The starting design is a 64-residue minibinder that sets three helices and a short terminal strand against a bacterial acetyltransferase.

Target sequence: MKITETQANTQDAINLMEELSKSLEFITGDSGKNSFNSNDVSVPRSLFVVAYNEEGEAIGCGAIRPINEEVAEVKRMFAKTKAIGVGSEILHYLENGAKKLGYSALWLETRLINERAVRFYEKNGYHRISNYGKYVNKPEAVCFEKNIIMDLKGNY

Starting binder: MFSEKFLEEAKDFYEDAFGFDATPELLEKILKRFAKSEKNGNYTISDFERFVIKELEKKGIYTF

Co-folded model of the target and the binder:
């Protein structure tokens, strides 16, 4: 598996998001095209990554964007496979990218009923925090934090 | 029939989770399919979210 930093508006990112959109079209019953809005993950101090299998096919993505000078938010985490490690590899890449961009913590939101996602973040060292931003007063949301400050030895 | 609050919550979930704009026409289509799957008529926003997440997983798309 190969992870590449890219812009959210690249053809590979668009193709992966179009696969997601086509899956959503199955739910919607042949709705028209959905426009992927990449603006919130195409800002300064953001990062968008795509993971590829050995055949060169895009099999997952993820992004970070700034909340403030010290905190970035994880967004757009998708994988085409349940195979071990795709989500974790993307997440770890984003964590290292966030450190290089000068952030000290990552925040994220997922839905409580997405139990697989909740367990995924817990296994990756995230702890629950109070809901933030637009998630305040959304009991269906669960918010997580991981501190990513590098020490003098390069540890998290 | 879905309340205005429920429609707002469904729109917010869809747009935030996927980064796609949710037109009223799109939401109506998704909600119609959700209503067919929800047989007892008692549903929460979490039921809708679970519906969408599980449908994606059937297609091999895993959200986080």
């Amino acid at each position: 598996m190969k992870i590449t930093e890219t812009q959210a508006n690249t053809q590979d990112a668009i193709n992966l998001m179009e696969e997601l959109s086509k899956s959503l079209e199955f739910i919607t019953g042949d709705s028209g095209k959905n426009s992927f809005n990449s603006n919130d993950v195409s800002v300064p101090r953001s990062l968008f990554v795509v993971a590829y299998n050995e055949e060169g096919e895009a099999i997952g993505c993820g992004a970070i964007r700034p909340i403030n000078e010290e905190v970035a938010e994880v967004k757009r985490m998708f994988a085409k496979t349940k195979a071990i490690g795709v989500g974790s590899e993307i997440l770890h890449y984003l964590e290292n990218g966030a450190k290089k961009l000068g952030y000290s913590a990552l925040w994220l939101e997922t839905r409580l009923i997405n139990e697989r996602a909740v367990r995924f973040y817990e296994k990756n060292g995230y702890h629950r925090i109070s809901n933030y931003g637009k998630y305040v007063n959304k009991p269906e949301a669960v918010c997580f934090e991981k501190n990513i400050i590098m020490d003098l030895k390069g540890n998290y | 029939m879905f309340s205005e609050k429920f429609l707002e919550e469904a729109k917010d979930f869809y747009e935030d989770a996927f980064g796609f704009d949710a037109t009223p026409e799109l939401l109506e289509k998704i909600l119609k399919r959700f209503a067919k799957s929800e047989k007892n008529g008692n549903y929460t926003i979490s039921d809708f979210e679970r519906f969408v997440i599980k449908e994606l997983e059937k297609k091999g798309i895993y959200t986080f």

Structures and binding effects alike are computed, and would take experiments to confirm.

Binder Phe20 lies against a largely hydrophobic target patch around Leu20, Leu24 and Phe36, while binder Phe64 nestles among target Met77, Phe78, Phe120 and Tyr121. Acidic side chains meet the target's basic ones: binder Asp12 pairs with Lys138, Asp16 with Lys75 and Lys134, Glu49 with Arg111, and Glu57 with Arg116. Each trial edits the incumbent, the best binder so far, and is judged against it.

Trial 1, Ile53Gln + Glu57His in helix 3, underperforms in silico and is dropped. Gln53 keeps isoleucine's contact with target Asn114 and adds a hydrogen bond, but His57 finds no lasting partner where glutamate bridged to target Arg116. Binder Leu56 also slips off target Ser23 and Leu24. The new bond may not repay the lost charge pair and packing.

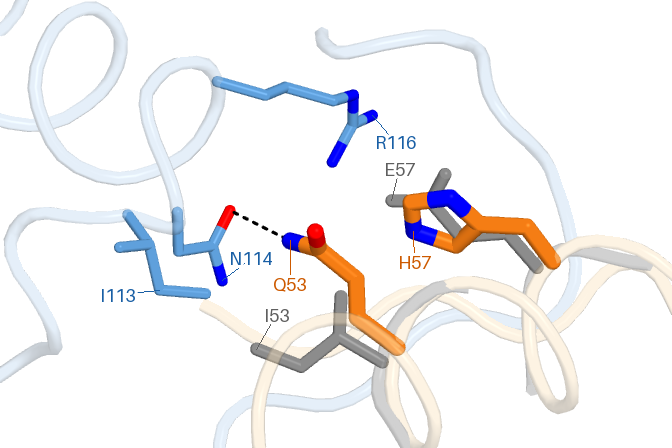
Ile53Gln + Glu57His near target Asn114 and Arg116, with old side chains gray, new ones orange and target residues blue. Here and below, any dashes link polar atoms that lie close in one sampled model; the text counts only contacts that most of the models share.

Trial 2, Thr63Ile in the strand, leaves predicted affinity about level. Removing the hydroxyl costs the side-chain hydrogen bond to target Asn114, and the backbone now bonds to Asn114 instead of Arg116. Gains elsewhere, including a salt bridge from binder Asp16 to target Arg111, may compensate. Thr63 stays.

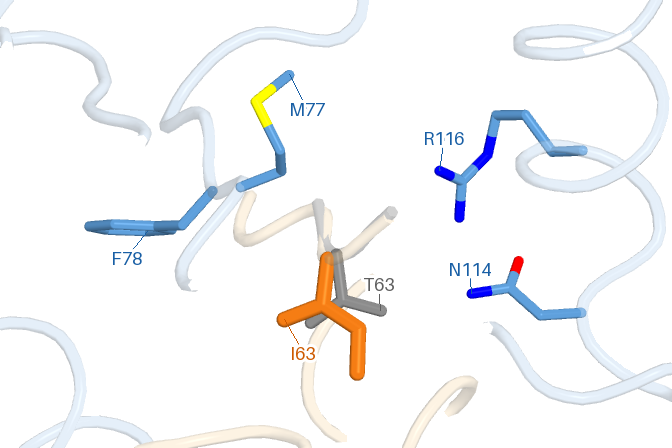
Thr63Ile with target Met77, Phe78, Asn114 and Arg116.

Trial 3, Leu26Ile + Arg33Gln in helix 2, is computed to be roughly neutral. Ile26 only grazes target Thr28, where leucine rested, and Gln33 keeps contact with target Ile27 but gives up arginine's hydrogen bonds to the backbone there. These interactions appear replaceable, perhaps because binder Ile30 now also reaches Ile27. The incumbent stands.

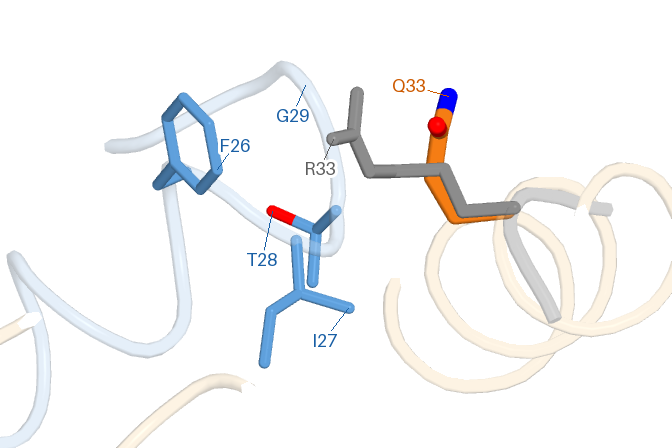
Arg33Gln beside the target loop from Phe26 to Gly29.

In trial 4, Phe13Leu in helix 1, predicted affinity falls sharply. Both side chains lie against target Arg111, and binder Glu49 moves away from target Glu140, so the contacts hardly explain a loss this large. A flat aromatic ring may suit arginine's guanidinium group in a way leucine cannot. Phe13 is retained.

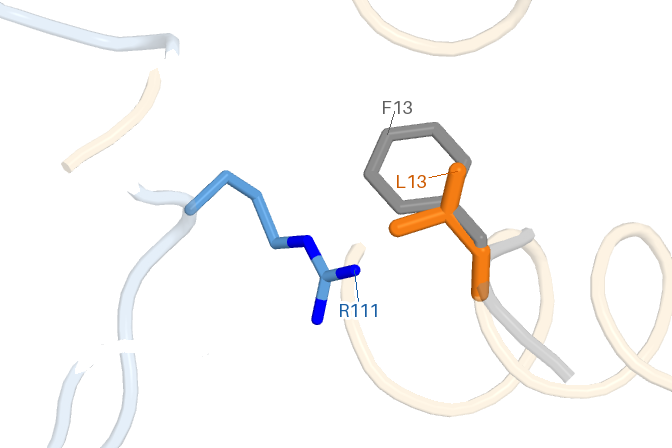
Phe13Leu next to target Arg111.

Trial 5, Tyr14Arg + Ile45Val, is computed to be unfavorable and is discarded. In helix 1, tyrosine leaned on target Leu24 and hydrogen-bonded to Asn34, whereas arginine merely brushes them. In helix 3, the shorter Val45 no longer reaches target Glu140. A charge replacing a ring beside leucine is a plausible cost, though the edits are not tested apart.

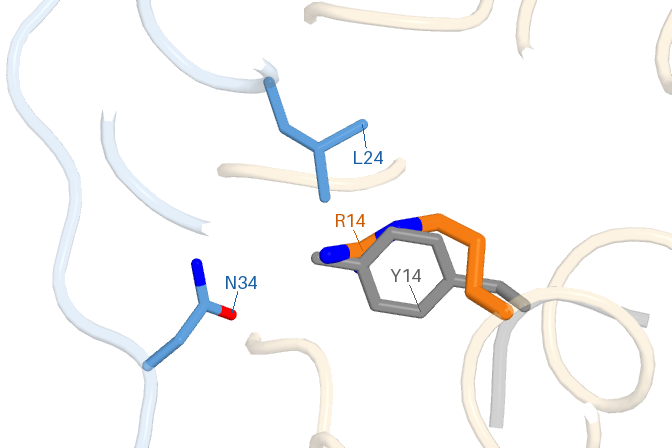
Tyr14Arg with target Leu24 and Asn34.

With trial 6, Lys59Arg + Ile61Trp, predicted affinity rises, and the pair enters the incumbent. Arg59, ending helix 3, keeps lysine's contacts with target Ser23 and Phe26. On the strand, where isoleucine made only glancing contact, Trp61 spreads across target Leu16, Glu19, Leu20, Phe78 and Lys80 and hydrogen-bonds to Ser23. Binder Gly60 also gains a backbone bond to target Thr81. The broad indole probably covers underused surface, although a contribution from Arg59 cannot be excluded.

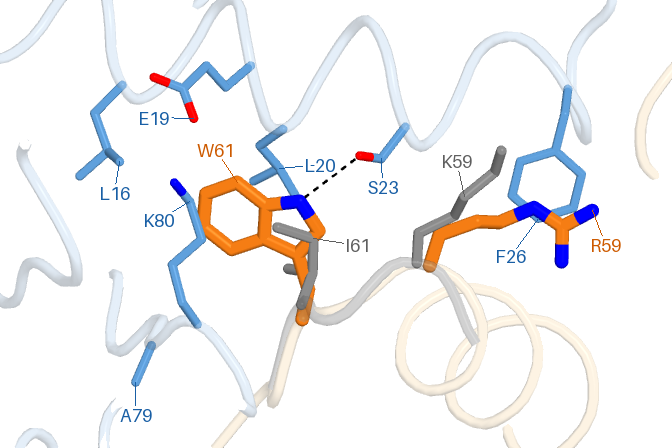
Lys59Arg + Ile61Trp among target Leu16, Glu19, Leu20, Ser23, Phe26 and Lys80.

Trial 7, Ala17Tyr + Phe18Leu in helix 1, outperforms the incumbent in silico and replaces it. Alanine scarcely met the target, but Tyr17 lies along target Thr110 and Arg111 and hydrogen-bonds to Thr110 and Asn114. Leu18 largely surrenders phenylalanine's contact with target Leu24 and Phe78, while binder Asp21 gains a backbone bond to target Ser35. A ring tipped with a hydroxyl seems to suit this polar site enough to outweigh the lost packing.

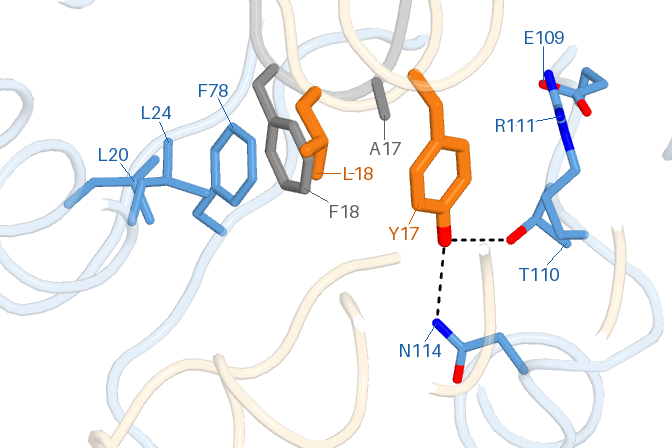
Ala17Tyr + Phe18Leu with target Leu24, Phe78, Thr110, Arg111 and Asn114.

For trial 8, Phe20Tyr + Glu49Lys, predicted affinity is far lower, and neither edit is kept. Tyr20, in the loop after helix 1, stays on its patch and adds a hydrogen bond to the backbone of target Met17. In helix 3, Lys49 pairs with target Glu140 but turns the salt bridge with target Arg111 into a meeting of positive charges. That reversal is the likelier cause, though burying a hydroxyl could also cost something.

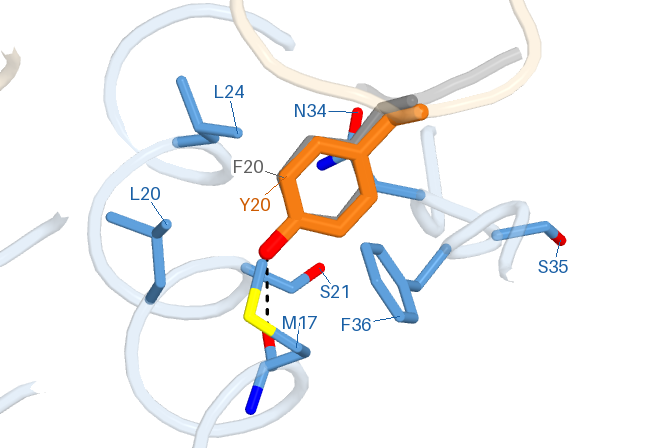
Phe20Tyr amid target Met17, Leu20, Leu24, Asn34 and Phe36.

Trial 9, Tyr17Ser + Leu18Asp, underperforms in silico and is set aside. Serine is too short for tyrosine's contacts with target Thr110, Arg111 and Asn114. Asp18, like leucine, only skims target Leu24 and Phe78, but brings a charge near those nonpolar groups. Either change could account for the decline.

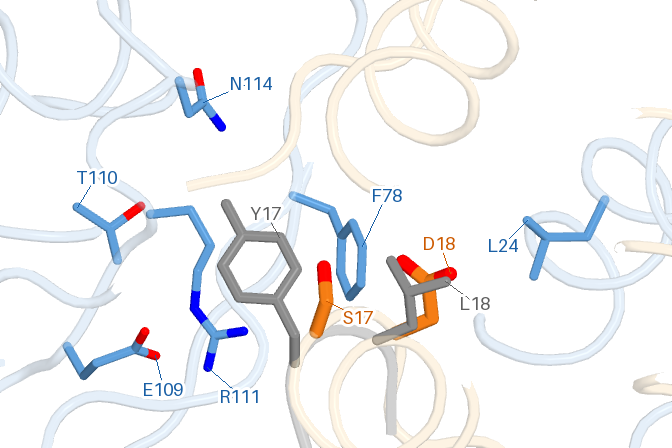
Tyr17Ser + Leu18Asp near target Leu24, Phe78, Thr110, Arg111 and Asn114.

Trial 10, Asp21Glu, makes little difference to predicted affinity. Either loop residue rests against target Ser35 and bonds to it backbone to backbone, which presumably makes side-chain length unimportant. Asp21 remains.

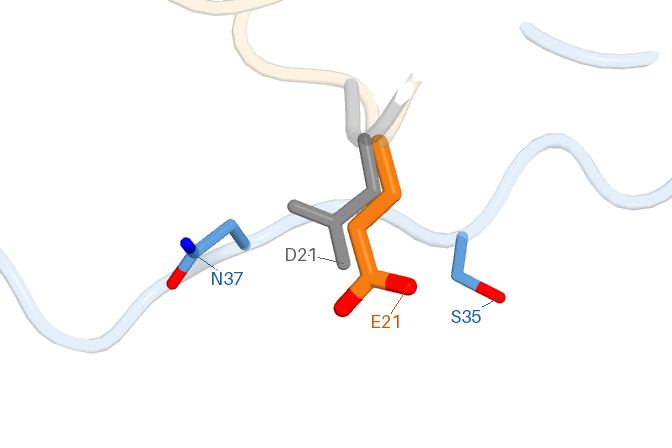
Asp21Glu beside target Ser35 and Asn37.

In trial 11, Tyr17Leu + Gly19Val, predicted affinity falls, so the incumbent holds. Leu17 loses tyrosine's hydrogen bonds and packing around target Thr110. In the loop, Val19 touches target Phe36 and Arg76 but forfeits glycine's backbone bond to Asn37, and binder Asp16 shifts from target Lys75 toward Arg111 and Lys138. This second loss without Tyr17 suggests it matters, but a branched residue replacing glycine may also distort the loop.

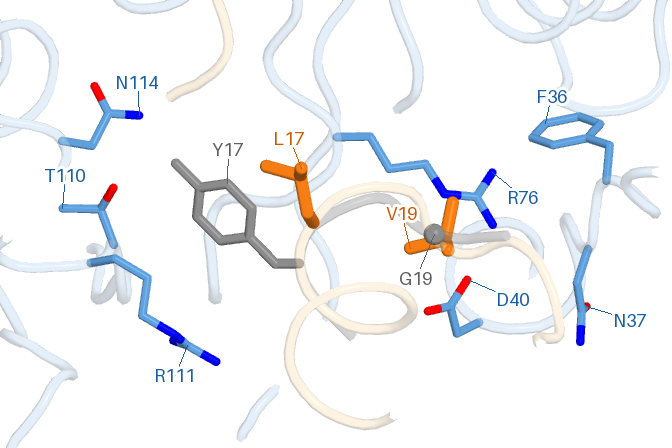
Tyr17Leu + Gly19Val with target Phe36, Asn37, Arg76, Thr110 and Asn114.

Trial 12, Tyr14Trp in helix 1, is computed to be favorable and is carried forward. Tryptophan gives up the hydrogen bond to target Asn34, keeps Leu24, and extends to Ile27 and Thr28. As a lone edit it earns the credit. Together with the earlier arginine result, it suggests that broad nonpolar coverage matters more here than the hydrogen bond.

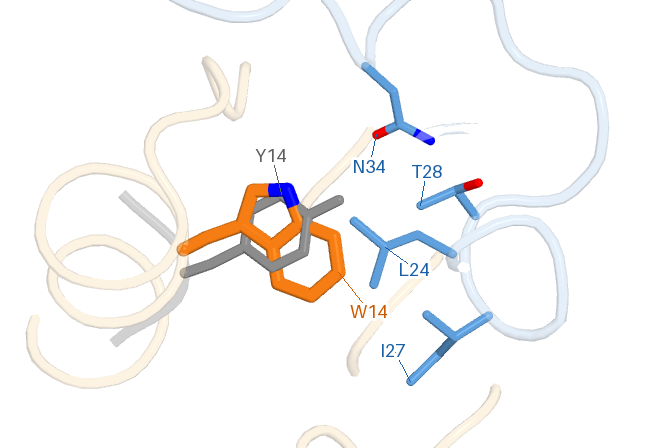
Tyr14Trp with target Leu24, Ile27, Thr28 and Asn34.

Trial 13, Lys29Asn + Lys39Gly, roughly ties the incumbent in silico and is not adopted. Position 29 in helix 2 makes only faint contact near target Ile27 and Ser31 either way, and loop position 39 has no persistent partner. Both seem too peripheral to matter much.

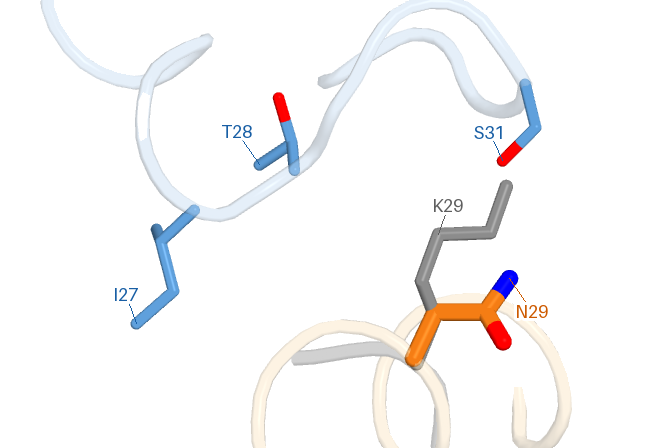
Lys29Asn near target Ile27, Thr28 and Ser31.

After trial 14, Asp12Glu + Ala22Ile, predicted affinity is essentially unchanged, as is the incumbent. Glu12 in helix 1 keeps the salt bridges to target Arg111 and Lys138 but loses Lys134. Loop residue Ile22 just reaches target Asn34, where alanine had no partner. Preserving the negative charge at position 12 may be enough.

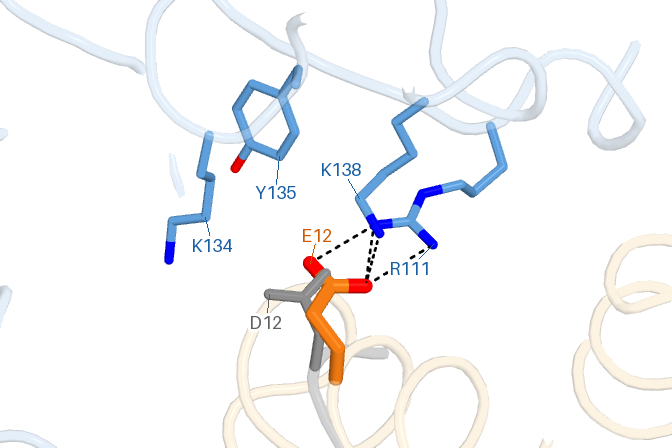
Asp12Glu among target Arg111, Lys134, Tyr135 and Lys138.

Trial 15, Glu49Arg + Arg50Ile in helix 3, underperforms in silico and is rejected. Ile50 preserves the contact with target Ile113, but Arg49 puts a positive charge beside target Arg111 in place of a salt bridge. Binder Tyr17 also loses its hold on target Thr110. Both basic replacements of Glu49 accompany losses, which points to a preference for acid, although neither is tested alone.

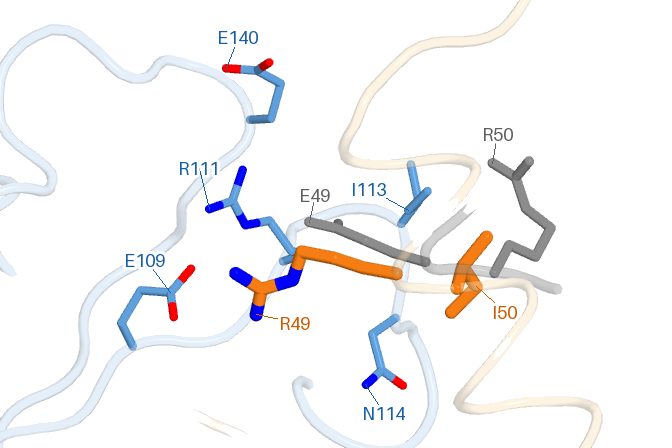
Glu49Arg + Arg50Ile with target Arg111, Ile113 and Glu140.

Trial 16, Leu26Gln in helix 2, is computed to be about neutral. Contact with target Thr28 and Ser31 gives way to a hydrogen bond with Asn34, apparently an even exchange at a position that also tolerated isoleucine. Leu26 stays.

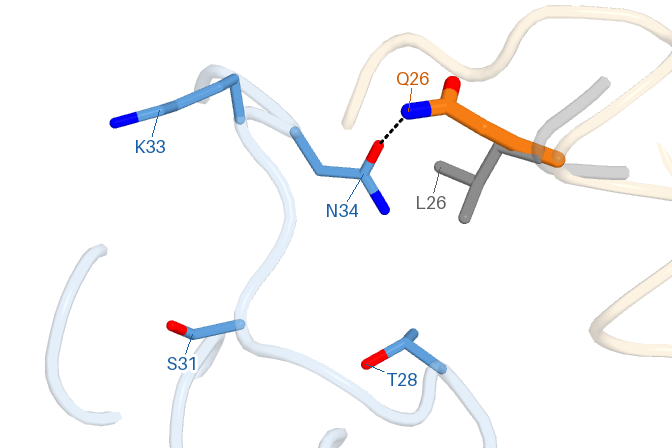
Leu26Gln beside target Thr28, Ser31 and Asn34.

The best design overall is the incumbent from trial 12, carrying Tyr14Trp + Ala17Tyr + Phe18Leu + Lys59Arg + Ile61Trp. Its predicted affinity is far higher than the starting design's, and its interface is modelled with confidence.

Final binder: MFSEKFLEEAKDFWEDYLGFDATPELLEKILKRFAKSEKNGNYTISDFERFVIKELEKRGWYTF

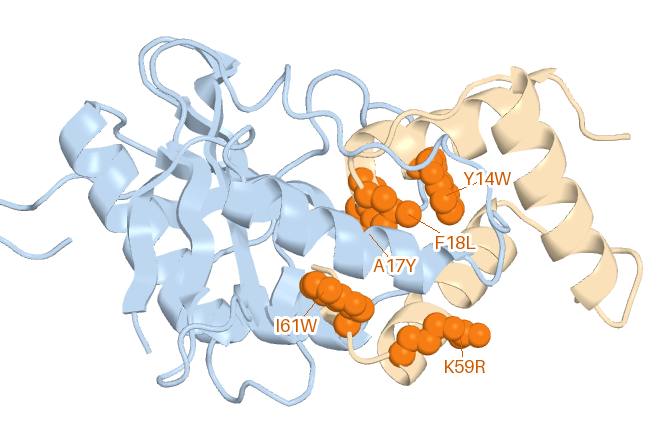
The final complex, with the target pale blue, the binder pale orange and side chains that differ from the start as orange spheres.

The predictions favor large aromatic side chains on this target's nonpolar surfaces: binder Trp14 over target Leu24 and Ile27 and, on the evidence of a paired edit, Trp61 across target Leu16, Leu20 and Phe78. Binder Phe20 and Phe64 supply further broad packing. Around target Arg111, they favor binder Phe13, probably an acid at position 49, and probably Tyr17, which reaches target Thr110 and Asn114. Acids at binder positions 12, 16 and 57 complement the target's lysines and arginines, while positions 21, 26, 29, 33 and 63 tolerate the substitutions tried.

The clearest thing to avoid is trading the ring at binder position 13 for leucine. Paired edits also argue against positive charge at 14 or 49, shorter nonaromatic residues at 17, a branched residue in place of Gly19, and giving up the Glu57 salt bridge.